Researcher: The target is a uracil-DNA glycosylase-like domain-containing protein from an Opitutae bacterium: MGNILNWRPRHGQAYGNRPPTPEEMNFCLPYLRSQIEIVGPRVLIALGKTATDGLLGHDPKRRLSDCRGNWFEFNGIPLMVTYHPSYLLHNPSKASKRKVWEDMLMVMEKLEMPISEKQRGFFL

The starting design is a 68-residue minibinder: MSRRILFVADRRASDEESLRAARDFLGGFGFRVHRLPDRPSRYFGFVLGVPEAEARRLSARIRRRFFQ

Modelled complex:
Amino acid sequence: MGNILNWRPRHGQAYGNRPPTPEEMNFCLPYLRSQIEIVGPRVLIALGKTATDGLLGHDPKRRLSDCRGNWFEFNGIPLMVTYHPSYLLHNPSKASKRKVWEDMLMVMEKLEMPISEKQRGFFL
Amino acid sequence: MSRRILFVADRRASDEESLRAARDFLGGFGFRVHRLPDRPSRYFGFVLGVPEAEARRLSARIRRRFFQ
Repeated sequence: MGNILNWRPRHGQAYGNRPPTPEEMNFCLPYLRSQIEIVGPRVLIALGKTATDGLLGHDPKRRLSDCRGNWFEFNGIPLMVTYHPSYLLHNPSKASKRKVWEDMLMVMEKLEMPISEKQRGFFL
Repeated sequence: MSRRILFVADRRASDEESLRAARDFLGGFGFRVHRLPDRPSRYFGFVLGVPEAEARRLSARIRRRFFQ
């Protein structure tokens, strides 16, 4: 019998209505590490502060606006930081989309993917 | 050559809306995304740069590790 159902995240109150606590993040980190190990990615992208803190360490002073669009590392893998997908749900402007797309363009450049002039101009 | 990209995010109460938004945004640029198993974790991920069959193999490996 597998052991995945034996791990138990600690429950405070309701799930999913709030950011996880540092304890909940730490409890889930071994699963995140296993997923990364299995996938073997060339590049990681952290979406949002919680994922960024999970990969770079908890930092209550970290502001995502200061981190996004910069390169970090996790276990030797290049790591880009950008906004959580819910950010675009609540901030659907061209400016918001352009920020996320600029972060993606940097990833595509890192991977030497072809980038058309049309793609470079999305949301401008 | 592999251009495998892994996106990582925290799960939220509106995961389906957030996942759809991410897929639509990335899909609009021609990226094919494959969601990976994420239970019972508070994190979820997408992988890009792999064909569907490889994404299924990765998902199966993740499920096996979590049932250990």

What does the site look like?

Modeller: The binder's first strand pairs with the target strand running from Val43 to Leu47. Its first helix lies against target Pro85, Trp101 and Met104, while a loop, the second strand and the second helix meet the target helix bearing Tyr31, Gln35 and Ile38. All structures and outcomes here are computed, not measured.

Researcher: What does alanine 9 to isoleucine do in the binder?

Modeller: The variant ranks about the same. This strand position keeps its contact with target Leu47 and now reaches His84 and Pro85, while binder Arg12 loses contact with His84. The extra bulk seems tolerated, but it is not kept.

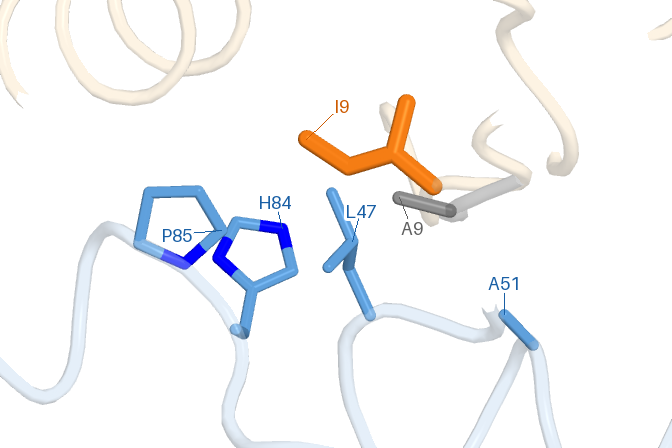
Alanine 9 to isoleucine, with the old side chain gray, the new one orange, and target Leu47, His84 and Pro85 blue. Only one of the repeated predictions is pictured each time, with dashes for its possible hydrogen bonds; the text goes by what most predictions agree on, which may be fewer bonds.

Researcher: And serine 41 to proline?

Modeller: Predicted binding is essentially unchanged. This loop residue trades target Tyr31 for Trp7, and binder Arg39 picks up Tyr31, which may compensate. Serine stays.

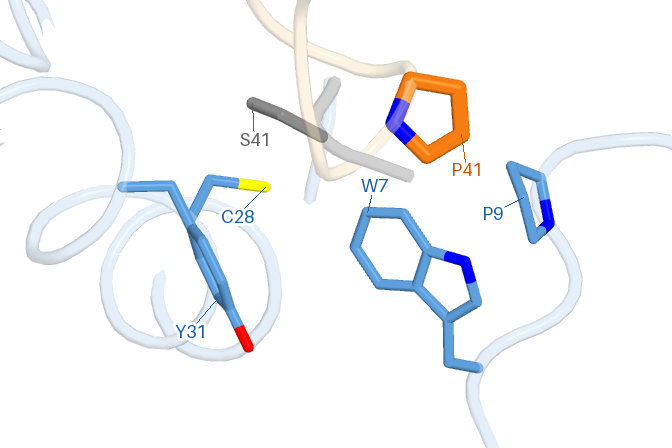
Serine 41 to proline, with target Trp7 and Tyr31.

Researcher: What about leucine 58 to isoleucine?

Modeller: It ranks level with the working design, which stays as it is. On the second helix, the side chain shifts from target Ile38 to Val39, exchanging one hydrophobic neighbour for another.

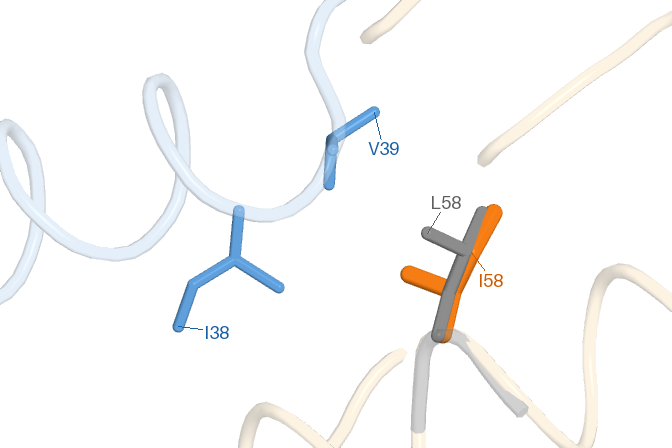
Leucine 58 to isoleucine, with target Ile38 and Val39.

Researcher: Suppose leucine 58 to isoleucine comes with serine 2 to aspartate?

Modeller: Again the ranking hardly moves. Binder Ile58 meets target Val39 as before. Near the binder's N-terminus, Ser2 has a backbone hydrogen bond to target Arg42, whereas aspartate only grazes Gly40 and Arg42, forming no salt bridge. Neither replacement is kept.

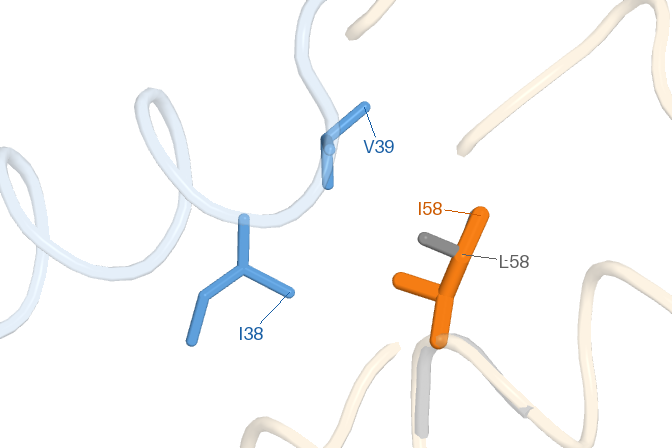
Leucine 58 to isoleucine in the paired variant, beside target Ile38 and Val39.

Researcher: How about alanine 9 to aspartate with phenylalanine 25 to leucine?

Modeller: This variant is predicted to bind worse and is dropped. Binder Asp9 leaves target Leu47 and hydrogen-bonds to His84, while binder Asp10 loses its backbone bond to that histidine. On the first helix, Phe25 spans target Leu88, Lys97, Val100 and Phe123; leucine keeps Val100 and otherwise meets Trp101 and Met104. Either the charge near a hydrophobic strand or the missing ring could be responsible.

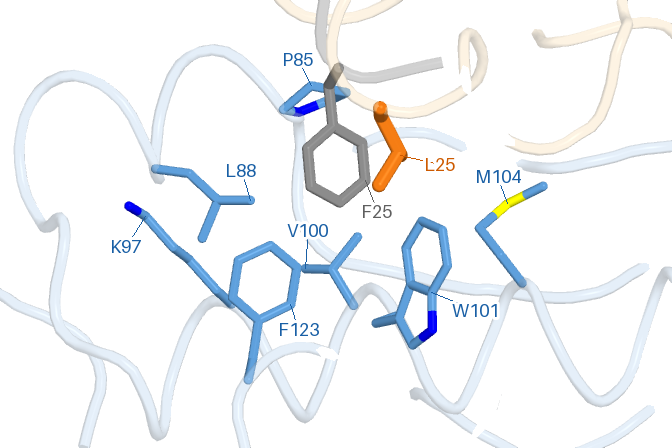
Phenylalanine 25 to leucine, with target Leu88, Lys97, Val100, Trp101, Met104 and Phe123.

Researcher: What happens with arginine 39 to lysine?

Modeller: The modelled interaction holds steady. Neither residue makes a lasting target contact from this loop position, and the positive charge is conserved. Arginine remains.

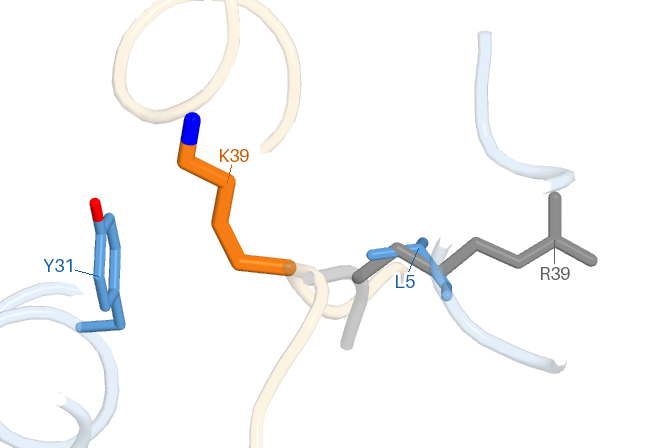
Arginine 39 to lysine, with target Leu5 and Tyr31.

Researcher: And glycine 45 to leucine?

Modeller: That is predicted to stabilize the complex, and it becomes the working design. Glycine, in the second strand, has no lasting target contact, while leucine reaches target Gln35. Nearby, binder Arg39 gains a backbone hydrogen bond to Gln35, and binder Ser41 meets target Leu32. Leucine may both fill space and steady the strand, since glycine is flexible and a poor strand former.

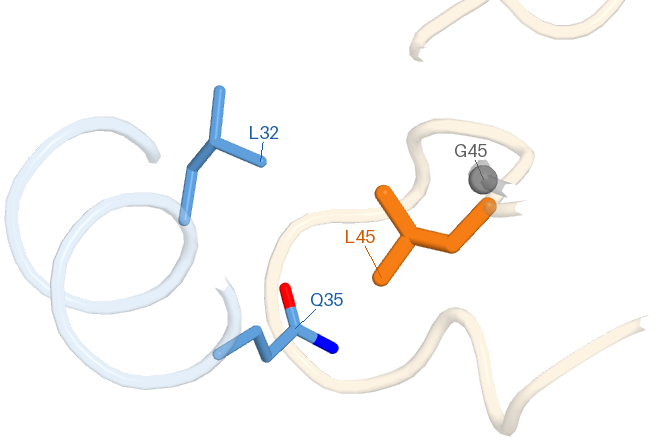
Glycine 45 to leucine, with target Leu32 and Gln35.

Researcher: What does leucine 6 to serine do?

Modeller: The modelled interaction gets weaker, so leucine stays. From the first strand, it nestles among target Ile36, Val39, Pro41 and Leu44, and serine retains only Pro41. The backbone hydrogen bonds to target Val43 and Ile45 survive, suggesting that strand pairing needs hydrophobic burial alongside it.

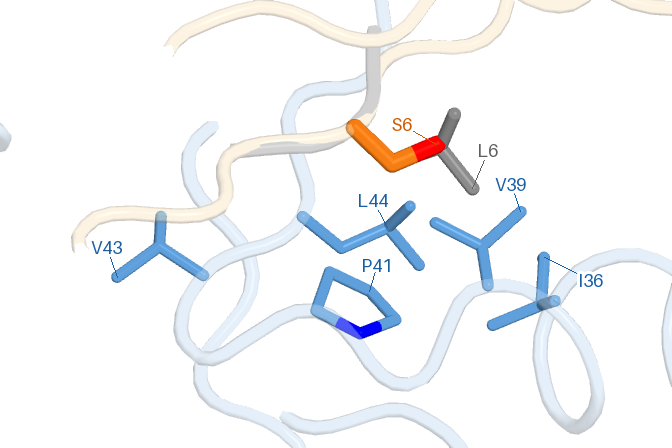
Leucine 6 to serine, with target Ile36, Val39, Pro41 and Leu44.

Researcher: And next door, phenylalanine 7 to leucine?

Modeller: There is no real change in rank. Leucine loses target Met104 but still covers Ile45 and Leu47, which apparently suffices. The working design keeps phenylalanine.

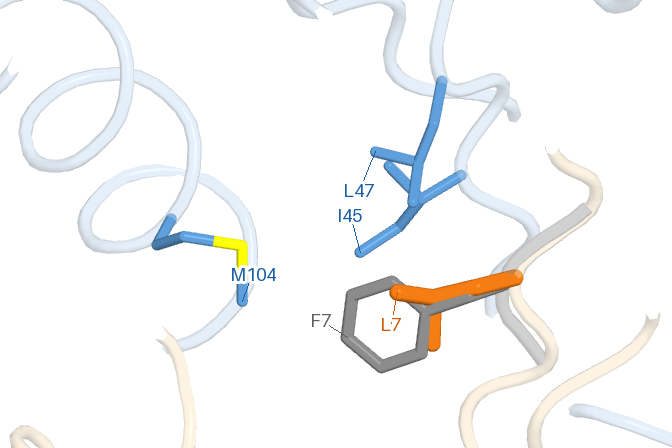
Phenylalanine 7 to leucine, with target Ile45, Leu47 and Met104.

Researcher: What about aspartate 10 to leucine?

Modeller: It is predicted to destabilize the complex and is set aside. At the strand's end, leucine keeps target Thr50 and adds Pro20, but the backbone hydrogen bond to target His84 disappears, as does binder Arg12's contact there. That Arg12 contact also vanishes in the Ile9 variant without penalty, so the hydrogen bond is the likelier cause.

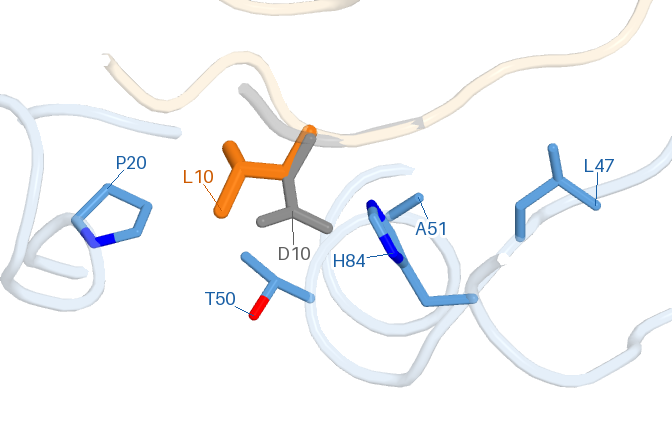
Aspartate 10 to leucine, with target Pro20, Thr50 and His84.

Researcher: How does phenylalanine 31 to tryptophan fare?

Modeller: It is predicted to bind about as well. In the loop after the first helix, phenylalanine touches target Trp101 and Met108. The larger ring adds Met104 without evident benefit and is not adopted.

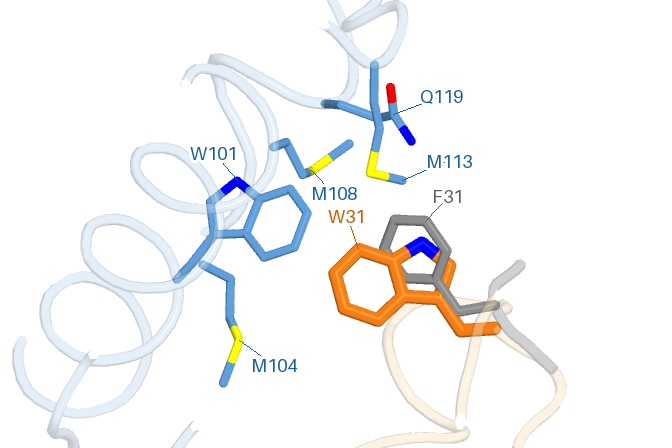
Phenylalanine 31 to tryptophan, with target Trp101, Met104 and Met108.

Researcher: And alanine 21 to methionine with arginine 61 to threonine?

Modeller: The pair ranks worse and is dropped. On the first helix, methionine adds target Leu88 to alanine's Pro85 and Leu89, while binder Phe25 loses target Lys97. On the second helix, threonine touches target Ile38 just as arginine does. These contacts don't settle the cause; crowding by methionine and threonine's low helix propensity are both possible.

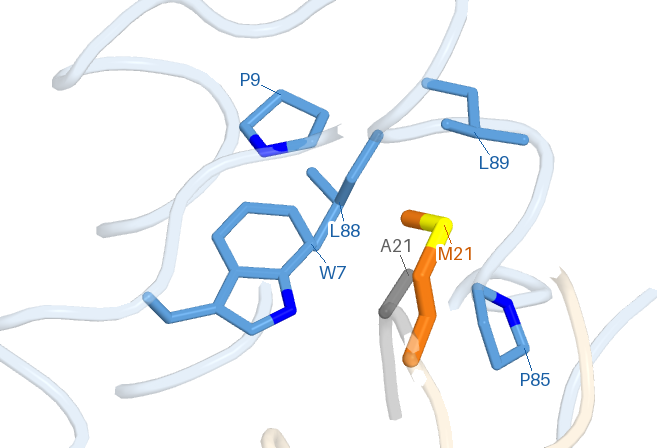
Alanine 21 to methionine, with target Pro85, Leu88 and Leu89.

Researcher: What about arginine 4 to tryptophan with aspartate 10 to histidine?

Modeller: Together they are predicted to bind worse, and neither is kept. Just before the first strand, tryptophan loses arginine's hydrogen bond to the target Val39 backbone, its Pro41 contact and its backbone pairing with Val43. Histidine, like leucine at position 10, gains target Pro20 but loses the backbone bond to His84. Both ends of the strand are disturbed, so the blame cannot be assigned to one.

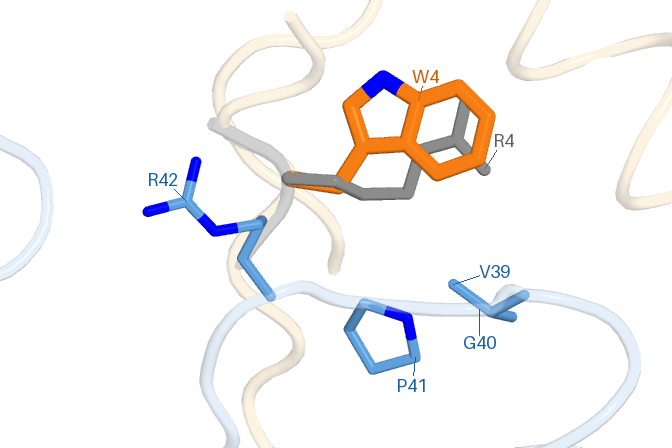
Arginine 4 to tryptophan, with target Val39, Pro41 and Arg42.

Researcher: And arginine 65 to phenylalanine?

Modeller: The ranking is much the same, and arginine stays. Either side chain rests against target Ile38 from the second helix, so arginine's aliphatic stem may already supply what the ring offers.

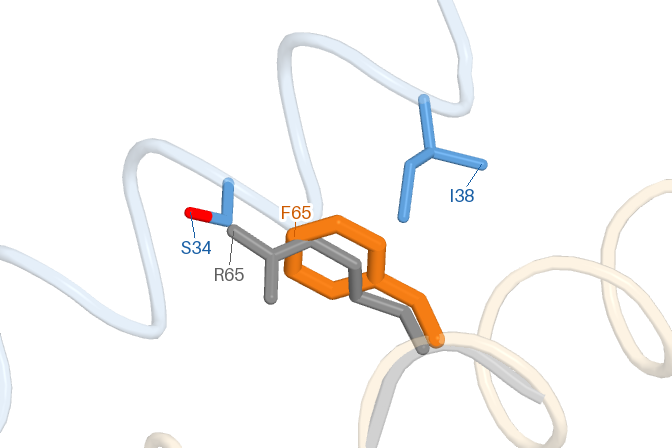
Arginine 65 to phenylalanine, with target Ser34 and Ile38.

Researcher: What comes of glycine 28 to arginine with proline 40 to threonine?

Modeller: The modelled interaction gets stronger, and both enter the working design. On the first helix, arginine reaches target Phe123 where glycine has no lasting contact, though it sits near the like-charged target Lys97. In the loop, threonine keeps proline's contact with target Tyr31 and adds Cys28. Binder Asp38 gains a hydrogen bond to target Gln35 as binder Pro37 loses one. A steadier helix or a resettled loop could explain the gain, but neither replacement is tested alone.

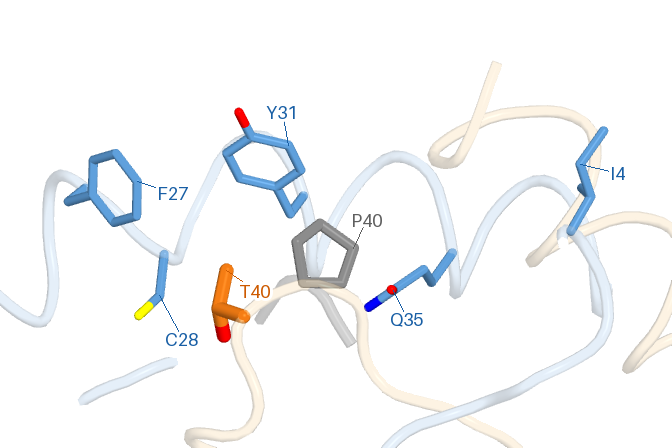
Proline 40 to threonine, with target Cys28, Tyr31 and Gln35.

Researcher: And phenylalanine 7 to leucine with leucine 45 to glycine?

Modeller: This variant ranks worse, leaving the working design in place. Binder Leu7 again loses target Met104, and Gly45 gives up leucine's light touch on target Leu32 and Gln35. The earlier single replacements point to glycine as the likelier cause. With so little direct contact, Leu45 may act mainly by supporting the binder's shape.

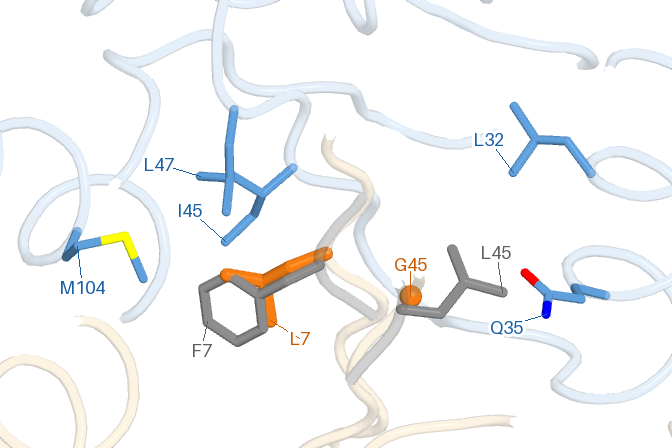
Phenylalanine 7 to leucine and leucine 45 to glycine, with target Leu32, Gln35, Ile45, Leu47 and Met104.

Researcher: Which design comes out best overall?

Modeller: The one carrying glycine 45 to leucine, glycine 28 to arginine and proline 40 to threonine, which ranks far better than the start: MSRRILFVADRRASDEESLRAARDFLGRFGFRVHRLPDRTSRYFLFVLGVPEAEARRLSARIRRRFFQ

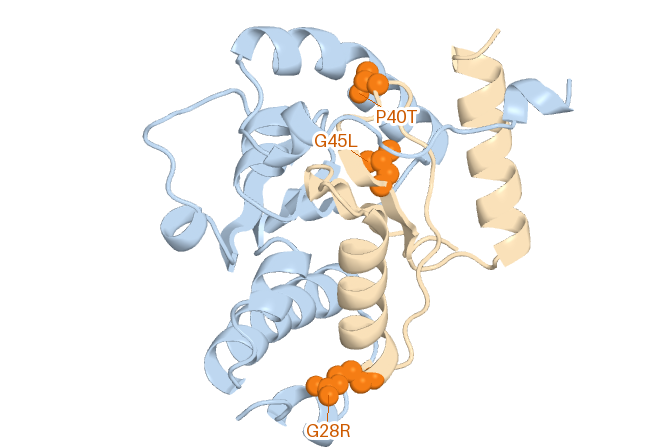
The final complex, with the target pale blue, the binder pale orange and the changed side chains as orange spheres.

Researcher: What does this target want from a binder?

Modeller: The predictions favor a paired strand with a substantial hydrophobic side chain at binder position 6, phenylalanine or possibly leucine at 7, and alanine or isoleucine at 9. They favor aspartate at 10, with its backbone bond to target His84. Binder Arg4 and the aromatic Phe25, Phe29 and Phe31 also carry the modelled interface, though their individual importance is not established.

Facing target Tyr31 and Gln35, the predictions favor leucine at binder position 45. They also favor Thr40 in that region together with Arg28 near target Phe123. They argue against serine at 6, leucine at 10 and glycine at 45, and give no reward for extra bulk alone at 9 or 31.